A leucine on one of the target's helices, with valine and alanine nearby and charged residues around them, marks this site on precorrin-2 dehydrogenase from unclassified Elusimicrobiota. The binder is a 91-residue miniprotein.

Target, possibly one domain of the enzyme: MYPVFLDIKGKPCLVVGGGEVAFRKTETLLKSGATQVKVVAPLLHPGFAKLGEKGQVRFFRRKFRLSDLKGAALVVCSTDSEEVNALVGEAAARSGALVNVVDRPALCNFIVPAVFRNGPLTIAVSTGGASPALAKKIRLQLEKTYGGAFAEKVEALRQLRVKMLASKAKADKQAYFRLLRQI

Starting binder: QQTLEAKIKEDKDKKSEKGNDKLFTATLKVGGRTYTFTDANKKQLAYIKILIEEIEDILKEGEPSSAELHEIIMEYYEVIKLHGAVTLKIQ

Folding the sequences together gives this model.
Amino acid sequence: MYPVFLDIKGKPCLVVGGGEVAFRKTETLLKSGATQVKVVAPLLHPGFAKLGEKGQVRFFRRKFRLSDLKGAALVVCSTDSEEVNALVGEAAARSGALVNVVDRPALCNFIVPAVFRNGPLTIAVSTGGASPALAKKIRLQLEKTYGGAFAEKVEALRQLRVKMLASKAKADKQAYFRLLRQI
Amino acid sequence: QQTLEAKIKEDKDKKSEKGNDKLFTATLKVGGRTYTFTDANKKQLAYIKILIEEIEDILKEGEPSSAELHEIIMEYYEVIKLHGAVTLKIQ
């Protein structure tokens, strides 16, 4: 696996399915900066209602159609039909999209790792499928070290770096590196 | 008003290249054309059934052109043909 952080702002994202799993995957896309999400399912989990208020998510209350894949850069699929899941996985991959069919590794060309976020800090953990439980355990250990008030230190470094780059003053450079060394 | 007429039959005299899988013929009449999938295996037939459902849903929602229906069928065929020796005849 090639480990990357993808910029999905402005990228067409498709979610096929409307259950609880599809809802949680849609939330993750939005938290990751998605601005164009299309959700297709005959029935939608009640939680989707609040996701549509900002106009970043569009809902189509119907069965999946193959044309839904046109222009999709990223596809997440979780339906109760094994045949639809297989069709989506294969067709999306052929169109050059990134596709994750939930619980079907052979139909995926990317994975979503264990993720911890704290302010501007993001940590992603993968065991390559060896142990999802270990990946979660490692993530929880990292949350203890880099959680809570640590986000304030990261934000302070951001502000000092902006100031250092703008002013080019020796004192601003010294303040940035002083804080960095104390972390 | 357009309708879809779809028929599926097992070809009892034919077997897949591996000799154990049954083969099917599926015929779709829609948009003034007849689309015949020949030598479809069970997996390909499952995709053909999804295609049939999509066309039925679209016909209930509106009046698609013959060109729109043709494009849908051909897009499915591009995926279906990867799973075996199926051929598509258009009349």

All structures and effects on binding here are computed by a model, and none is measured.

That leucine is the target's L87. The binder faces it with two helices, the first carrying Y47 and I50, the second Y76 and V79. Binder glutamates pair with the target's K63, R65 and K70, while the target's E90 meets the binder's K43, Y47 and H83. Each variant is built on and compared with the working design, the best so far.

## Variant 1: position 50

The binder's I50, in the first helix, packs against the target's E83, V84 and L87. What does I50→H do?

Result: Binding is predicted to stay about the same, and the swap is not kept. Histidine holds only the L87 contact. Elsewhere, the binder's K43 and E75 lose their salt bridges, while its H83 settles against the target's E90. Touching L87 may be enough here.

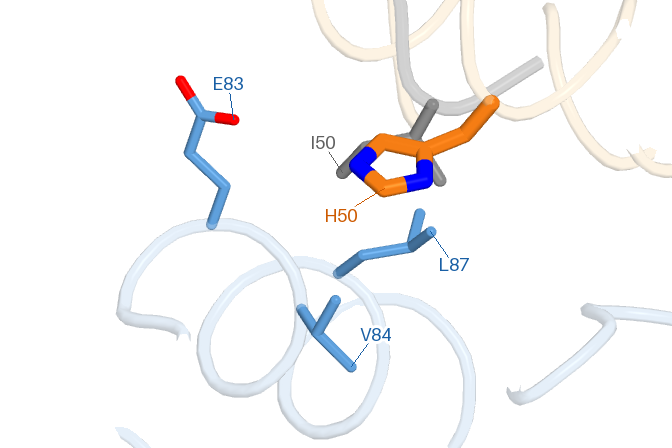
I50→H beside the target's E83, V84 and L87, with the old side chain gray, the new one orange and target residues blue. In every panel, a dashed line is a polar contact in that particular model; the text follows the consensus of the predictions, so the two can differ.

## Variant 2: position 47

In the same helix, Y47 lies on the target's A86 and L87 and hydrogen-bonds to its E90. How does Y47→N fare?

Result: It comes out far behind in the prediction, so tyrosine stays. Asparagine only grazes the target's E83 and L87, and the binder's I58 and E75 lose their contacts too. A small polar group is probably a poor cover for this nonpolar patch.

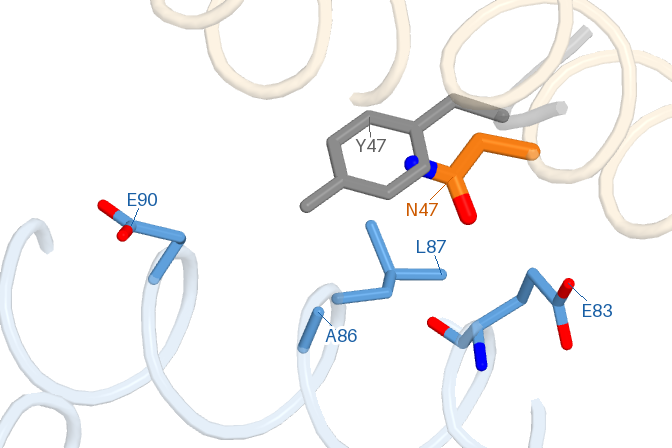
Y47→N with the target's E83, A86, L87 and E90.

## Variant 3: positions 58 and 76

The binder's I58, in the first helix, rests on the target's R65. Its Y76, in the second, packs against the target's L66 and L87. What follows from I58→E/Y76→F?

Result: The variant is much less likely to bind, by the model, and is dropped. The model cannot place it reliably on the target, so there are no contacts to explain the loss or to single out either swap.

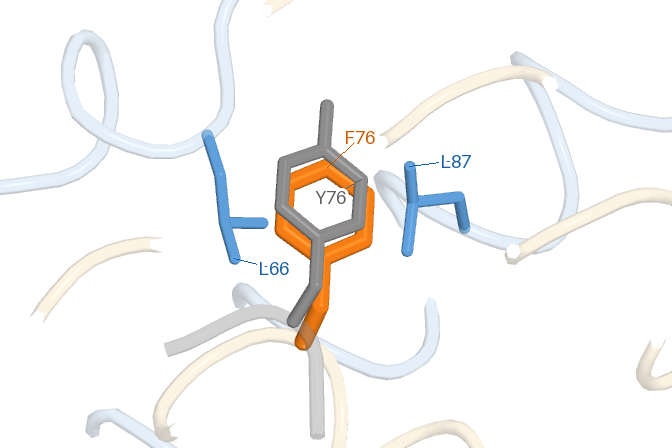
Y76→F with the target's L66 and L87.

## Variant 4: positions 58 and 79

The binder's V79, in the second helix, sits against the target's L87 and A91, and its I58 leans on the target's R65. What is the effect of I58→L/V79→D?

Result: The pair is predicted to impair binding severely and is discarded. No trustworthy bound arrangement emerges. Aspartate is the likelier cause, since burying a charge against leucine and alanine is costly, but neither swap is tested alone.

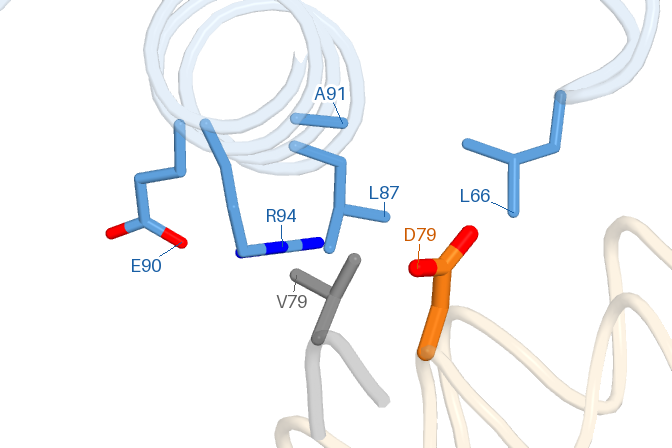
V79→D with the target's L66, L87, E90, A91 and R94.

## Variant 5: positions 50 and 58

The binder's I50 covers the target's E83, V84 and L87, and its I58 touches the target's R65. What happens with I50→M/I58→D?

Result: These swaps are expected to hurt badly, and neither is kept. Methionine retains V84 and L87, aspartate forms a salt bridge with R65, and the binder's E54 gains hydrogen bonds to the target's S67. The binder's K43 and E75 lose their salt bridges, but that also happens in variant 1 at no evident cost. The contacts leave the drop unexplained.

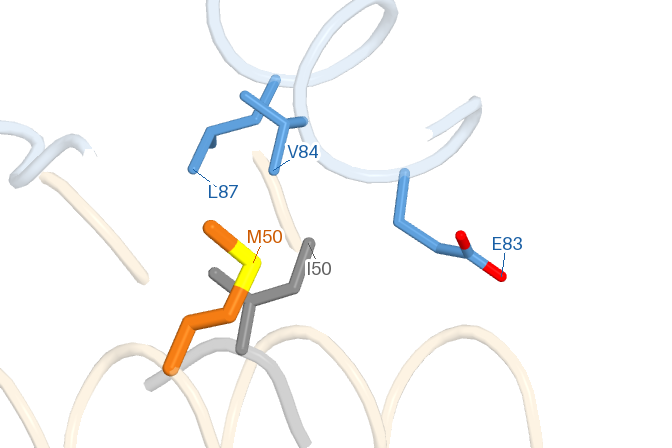
I50→M with the target's E83, V84 and L87.

## Variant 6: position 47

The binder's Y47 sets its ring on the target's A86 and L87 and hydrogen-bonds to the target's E90. What does removing its hydroxyl, with Y47→F, do?

Result: The prediction puts the two about level, and tyrosine remains. Phenylalanine loses the hydrogen bond but packs against A86, L87 and E90. This suggests that nonpolar surface matters more here than the hydroxyl.

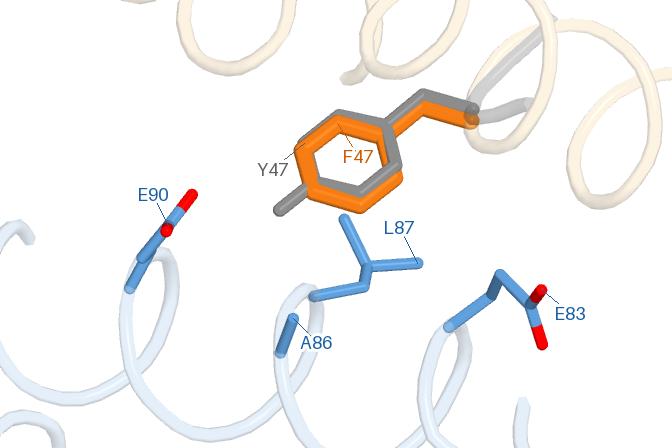
Y47→F with the target's E83, A86, L87 and E90.

## Variant 7: positions 47 and 75

The binder's Y47 contacts the target's A86, L87 and E90, while E75, in the second helix, forms a salt bridge with the target's K70. How does Y47→V/E75→D compare?

Result: It is about as likely to bind, by the model, and is not adopted. Valine just brushes L87, aspartate scarcely reaches the target's L66 and K70, and the binder's K43 and I58 lose their contacts. Valine makes little contact, much like asparagine, so its nonpolar character may explain the milder outcome. Alternatively, E75→D may offset a loss.

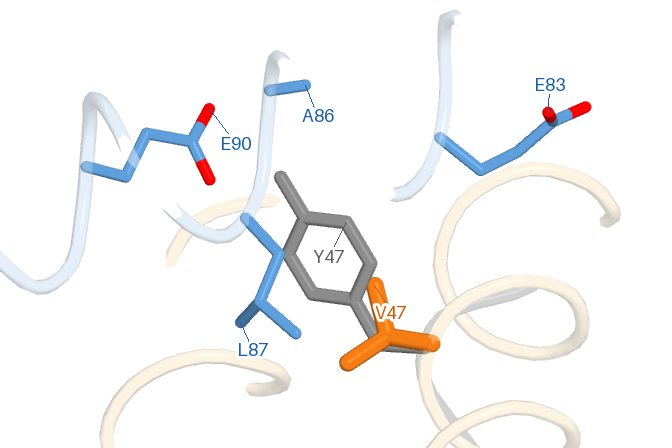
Y47→V with the target's E83, A86, L87 and E90.

## Variant 8: position 71

The binder's E71, in the second helix, also pairs with K70, on a target loop. What does shortening it with E71→D do?

Result: No real change in binding is predicted, so glutamate stays. Aspartate has no lasting target contact, and the binder's E75 lets go of K70 as well. These salt bridges seem to add little, as is common where water competes for the charges.

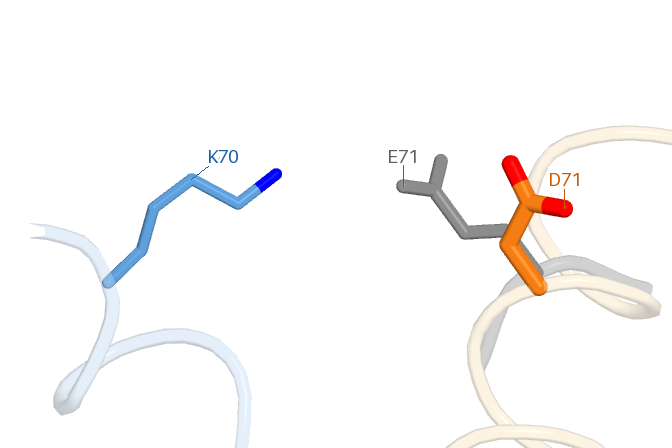
E71→D with the target's K70.

## Variant 9: positions 46 and 75

The binder's A46, in the first helix, only skims the target's E83, and its E75 pairs with the target's K70. What comes of A46→S/E75→D?

Result: The pair is predicted to improve binding and joins the working design. Serine now packs against E83, while aspartate makes only glancing contact with the target's L66 and K70. A small polar side chain plausibly suits the neighboring glutamate, but neither swap is isolated, so the credit belongs to the pair.

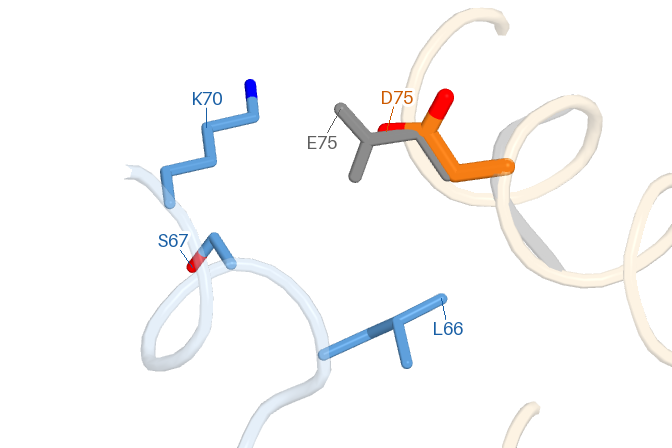
E75→D with the target's L66, S67 and K70.

## Variant 10: positions 61 and 76

The binder's E61, in the first helix, forms a salt bridge with the target's R65, and its Y76 lies against the target's L66 and L87. What does E61→A/Y76→F bring?

Result: The variant comes out behind in the prediction and is set aside. Alanine loses R65, phenylalanine keeps the tyrosine's packing, and the binder's D75 gains a salt bridge with the target's K70. The lost R65 pairing could be responsible, but so could Y76→F, which also appears in variant 3.

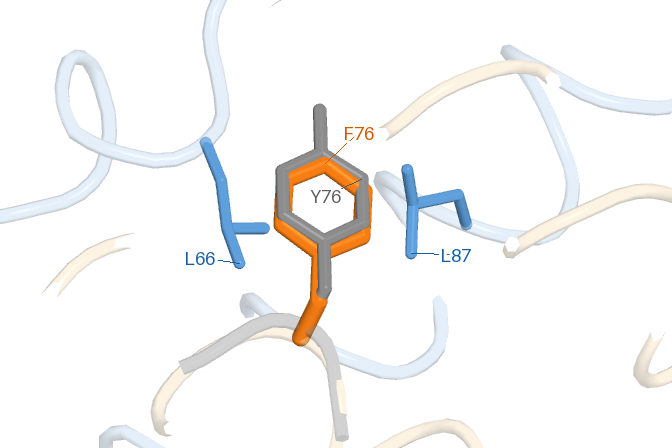
Y76→F beside the target's L66 and L87.

## Variant 11: positions 58 and 83

The binder's I58 rests on the target's R65, and its H83, in the second helix, hydrogen-bonds to the target's E90. How does I58→D/H83→Q do?

Result: It is expected neither to help nor to hurt, and is not kept. Aspartate pairs with R65, glutamine preserves the bond to E90, and the binder's E78 meets the target's R94. Since aspartate is tolerated here, suspicion in variant 5 shifts toward I50→M, though the other residues differ.

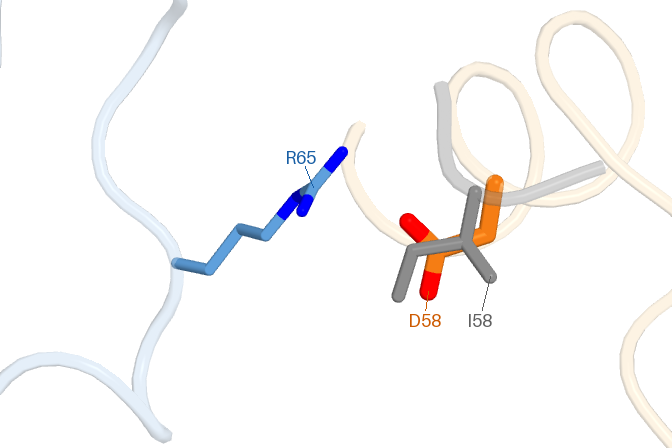
I58→D with the target's R65.

## Variant 12: position 30

The binder's V30 lies in its second strand and has no regular contact with the target. What is the effect of V30→T?

Result: Predicted binding is essentially unchanged, and valine stays. Threonine makes no steady contact either, and its similar branched shape probably suits the strand.

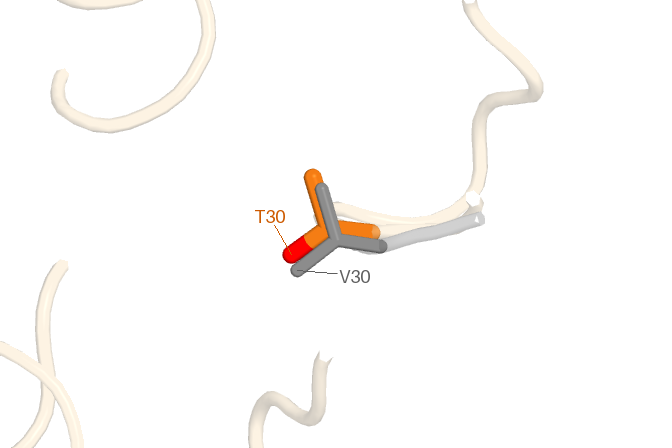
V30→T, with no target residue near enough to draw.

## Variant 13: positions 71 and 90

The binder's E71 pairs with the target's K70, while its I90, in the fourth strand, has no stable target contact. What happens with E71→N/I90→V?

Result: The variant draws roughly even in the prediction, and neither swap is carried forward. Neither new residue engages the target. Again, the salt bridge from position 71 appears dispensable.

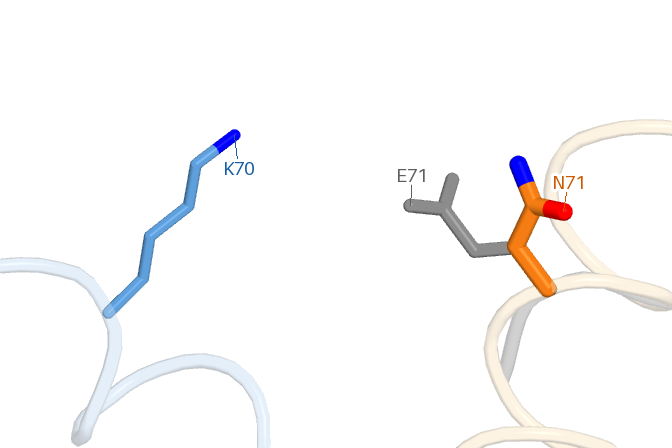
E71→N with the target's K70.

## Variant 14: position 83

The binder's H83 hydrogen-bonds to the target's E90. What does H83→N do on its own?

Result: This swap is expected to help and enters the working design. Asparagine keeps the hydrogen bond, and the binder's Y47 now packs against E90 as well. Glutamine makes the same bond without a gain in variant 11, albeit alongside another swap, so the shorter amide may simply fit better.

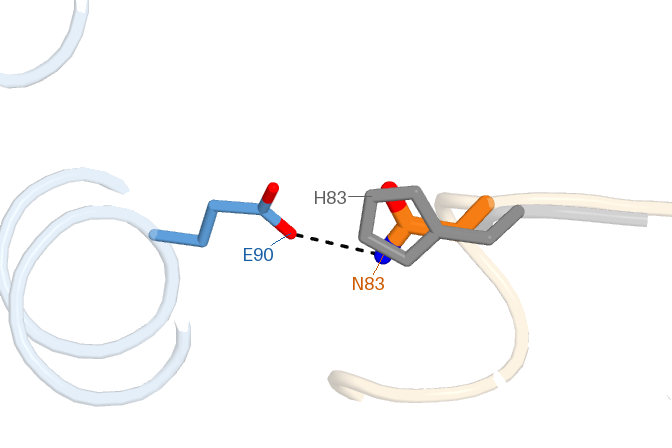
H83→N with the target's E90.

## Variant 15: position 71

The binder's E71 still forms its salt bridge with the target's K70. How does E71→S fare?

Result: By the model, binding is about equally likely, and glutamate is retained. Serine has no steady contact with the target. Like aspartate and asparagine, it suggests that this position contributes little.

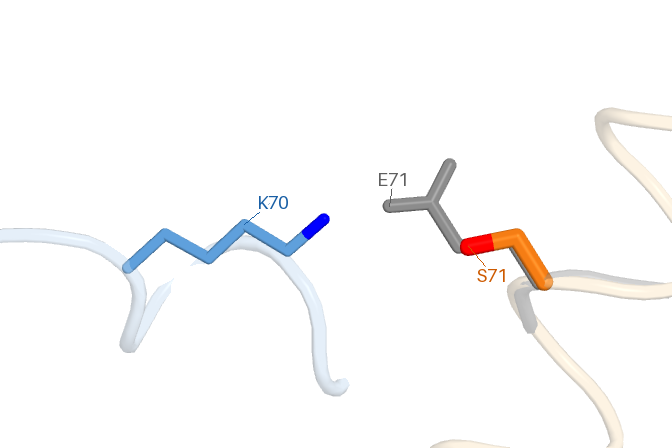
E71→S with the target's K70.

## Variant 16: position 75

In the working design, the binder's D75 now pairs with the target's K70. What follows from D75→P?

Result: The swap is predicted to make little difference and is not taken up. Proline only grazes the target's L66. The binder's E71 loses the target's K70, and its L82 loses the target's R94. Proline often disrupts helices, and the contacts do not explain why it is tolerated here.

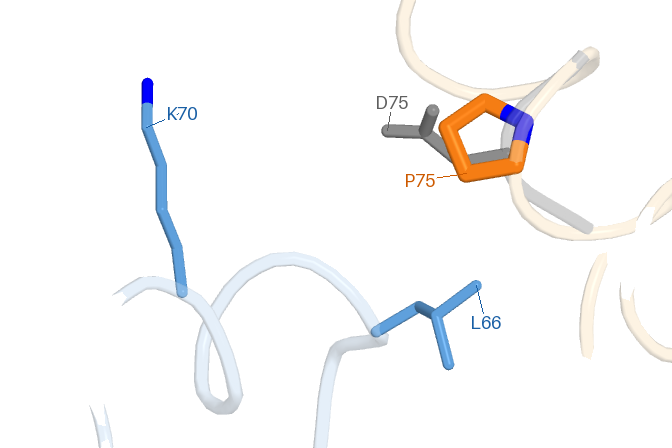
D75→P with the target's L66 and K70.

## The final design

The best design is variant 14, carrying A46→S/E75→D/H83→N. It comes out far ahead of the start in the prediction, with a confidently modelled interface.

Final binder: QQTLEAKIKEDKDKKSEKGNDKLFTATLKVGGRTYTFTDANKKQLSYIKILIEEIEDILKEGEPSSAELHEIIMDYYEVIKLNGAVTLKIQ

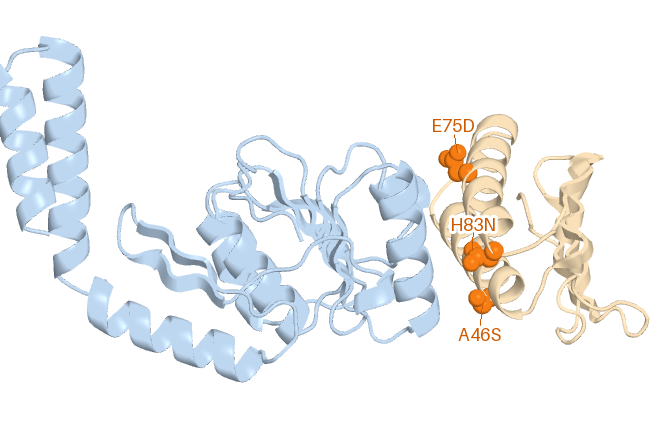
The whole final complex, with the target pale blue, the binder pale orange and the side chains that differ from the start as orange spheres.

## What this target wants

The predictions favor nonpolar cover over the target's L87 and nearby L66, V84, A86 and A91, supplied by the binder's Y47, I50, Y76 and V79. Binder position 47 takes tyrosine or phenylalanine equally well, and position 50 tolerates histidine in place of isoleucine.

Around that patch, they favor a hydrogen-bond donor at binder position 83 facing the target's E90, with asparagine the best tried, and S46 together with D75. The final binder also pairs K43 with the target's E90, E53 with its K63, E61 with its R65 and E78 with its R94. Of these, only E61 is swapped, in a variant that falls behind. Salt bridges to the target's K70 appear optional.

The clearest thing to avoid, by the model, is asparagine at binder position 47. V79→D, I50→M, Y76→F, I58→E, I58→L and E61→A also call for caution, though each is seen only alongside another swap.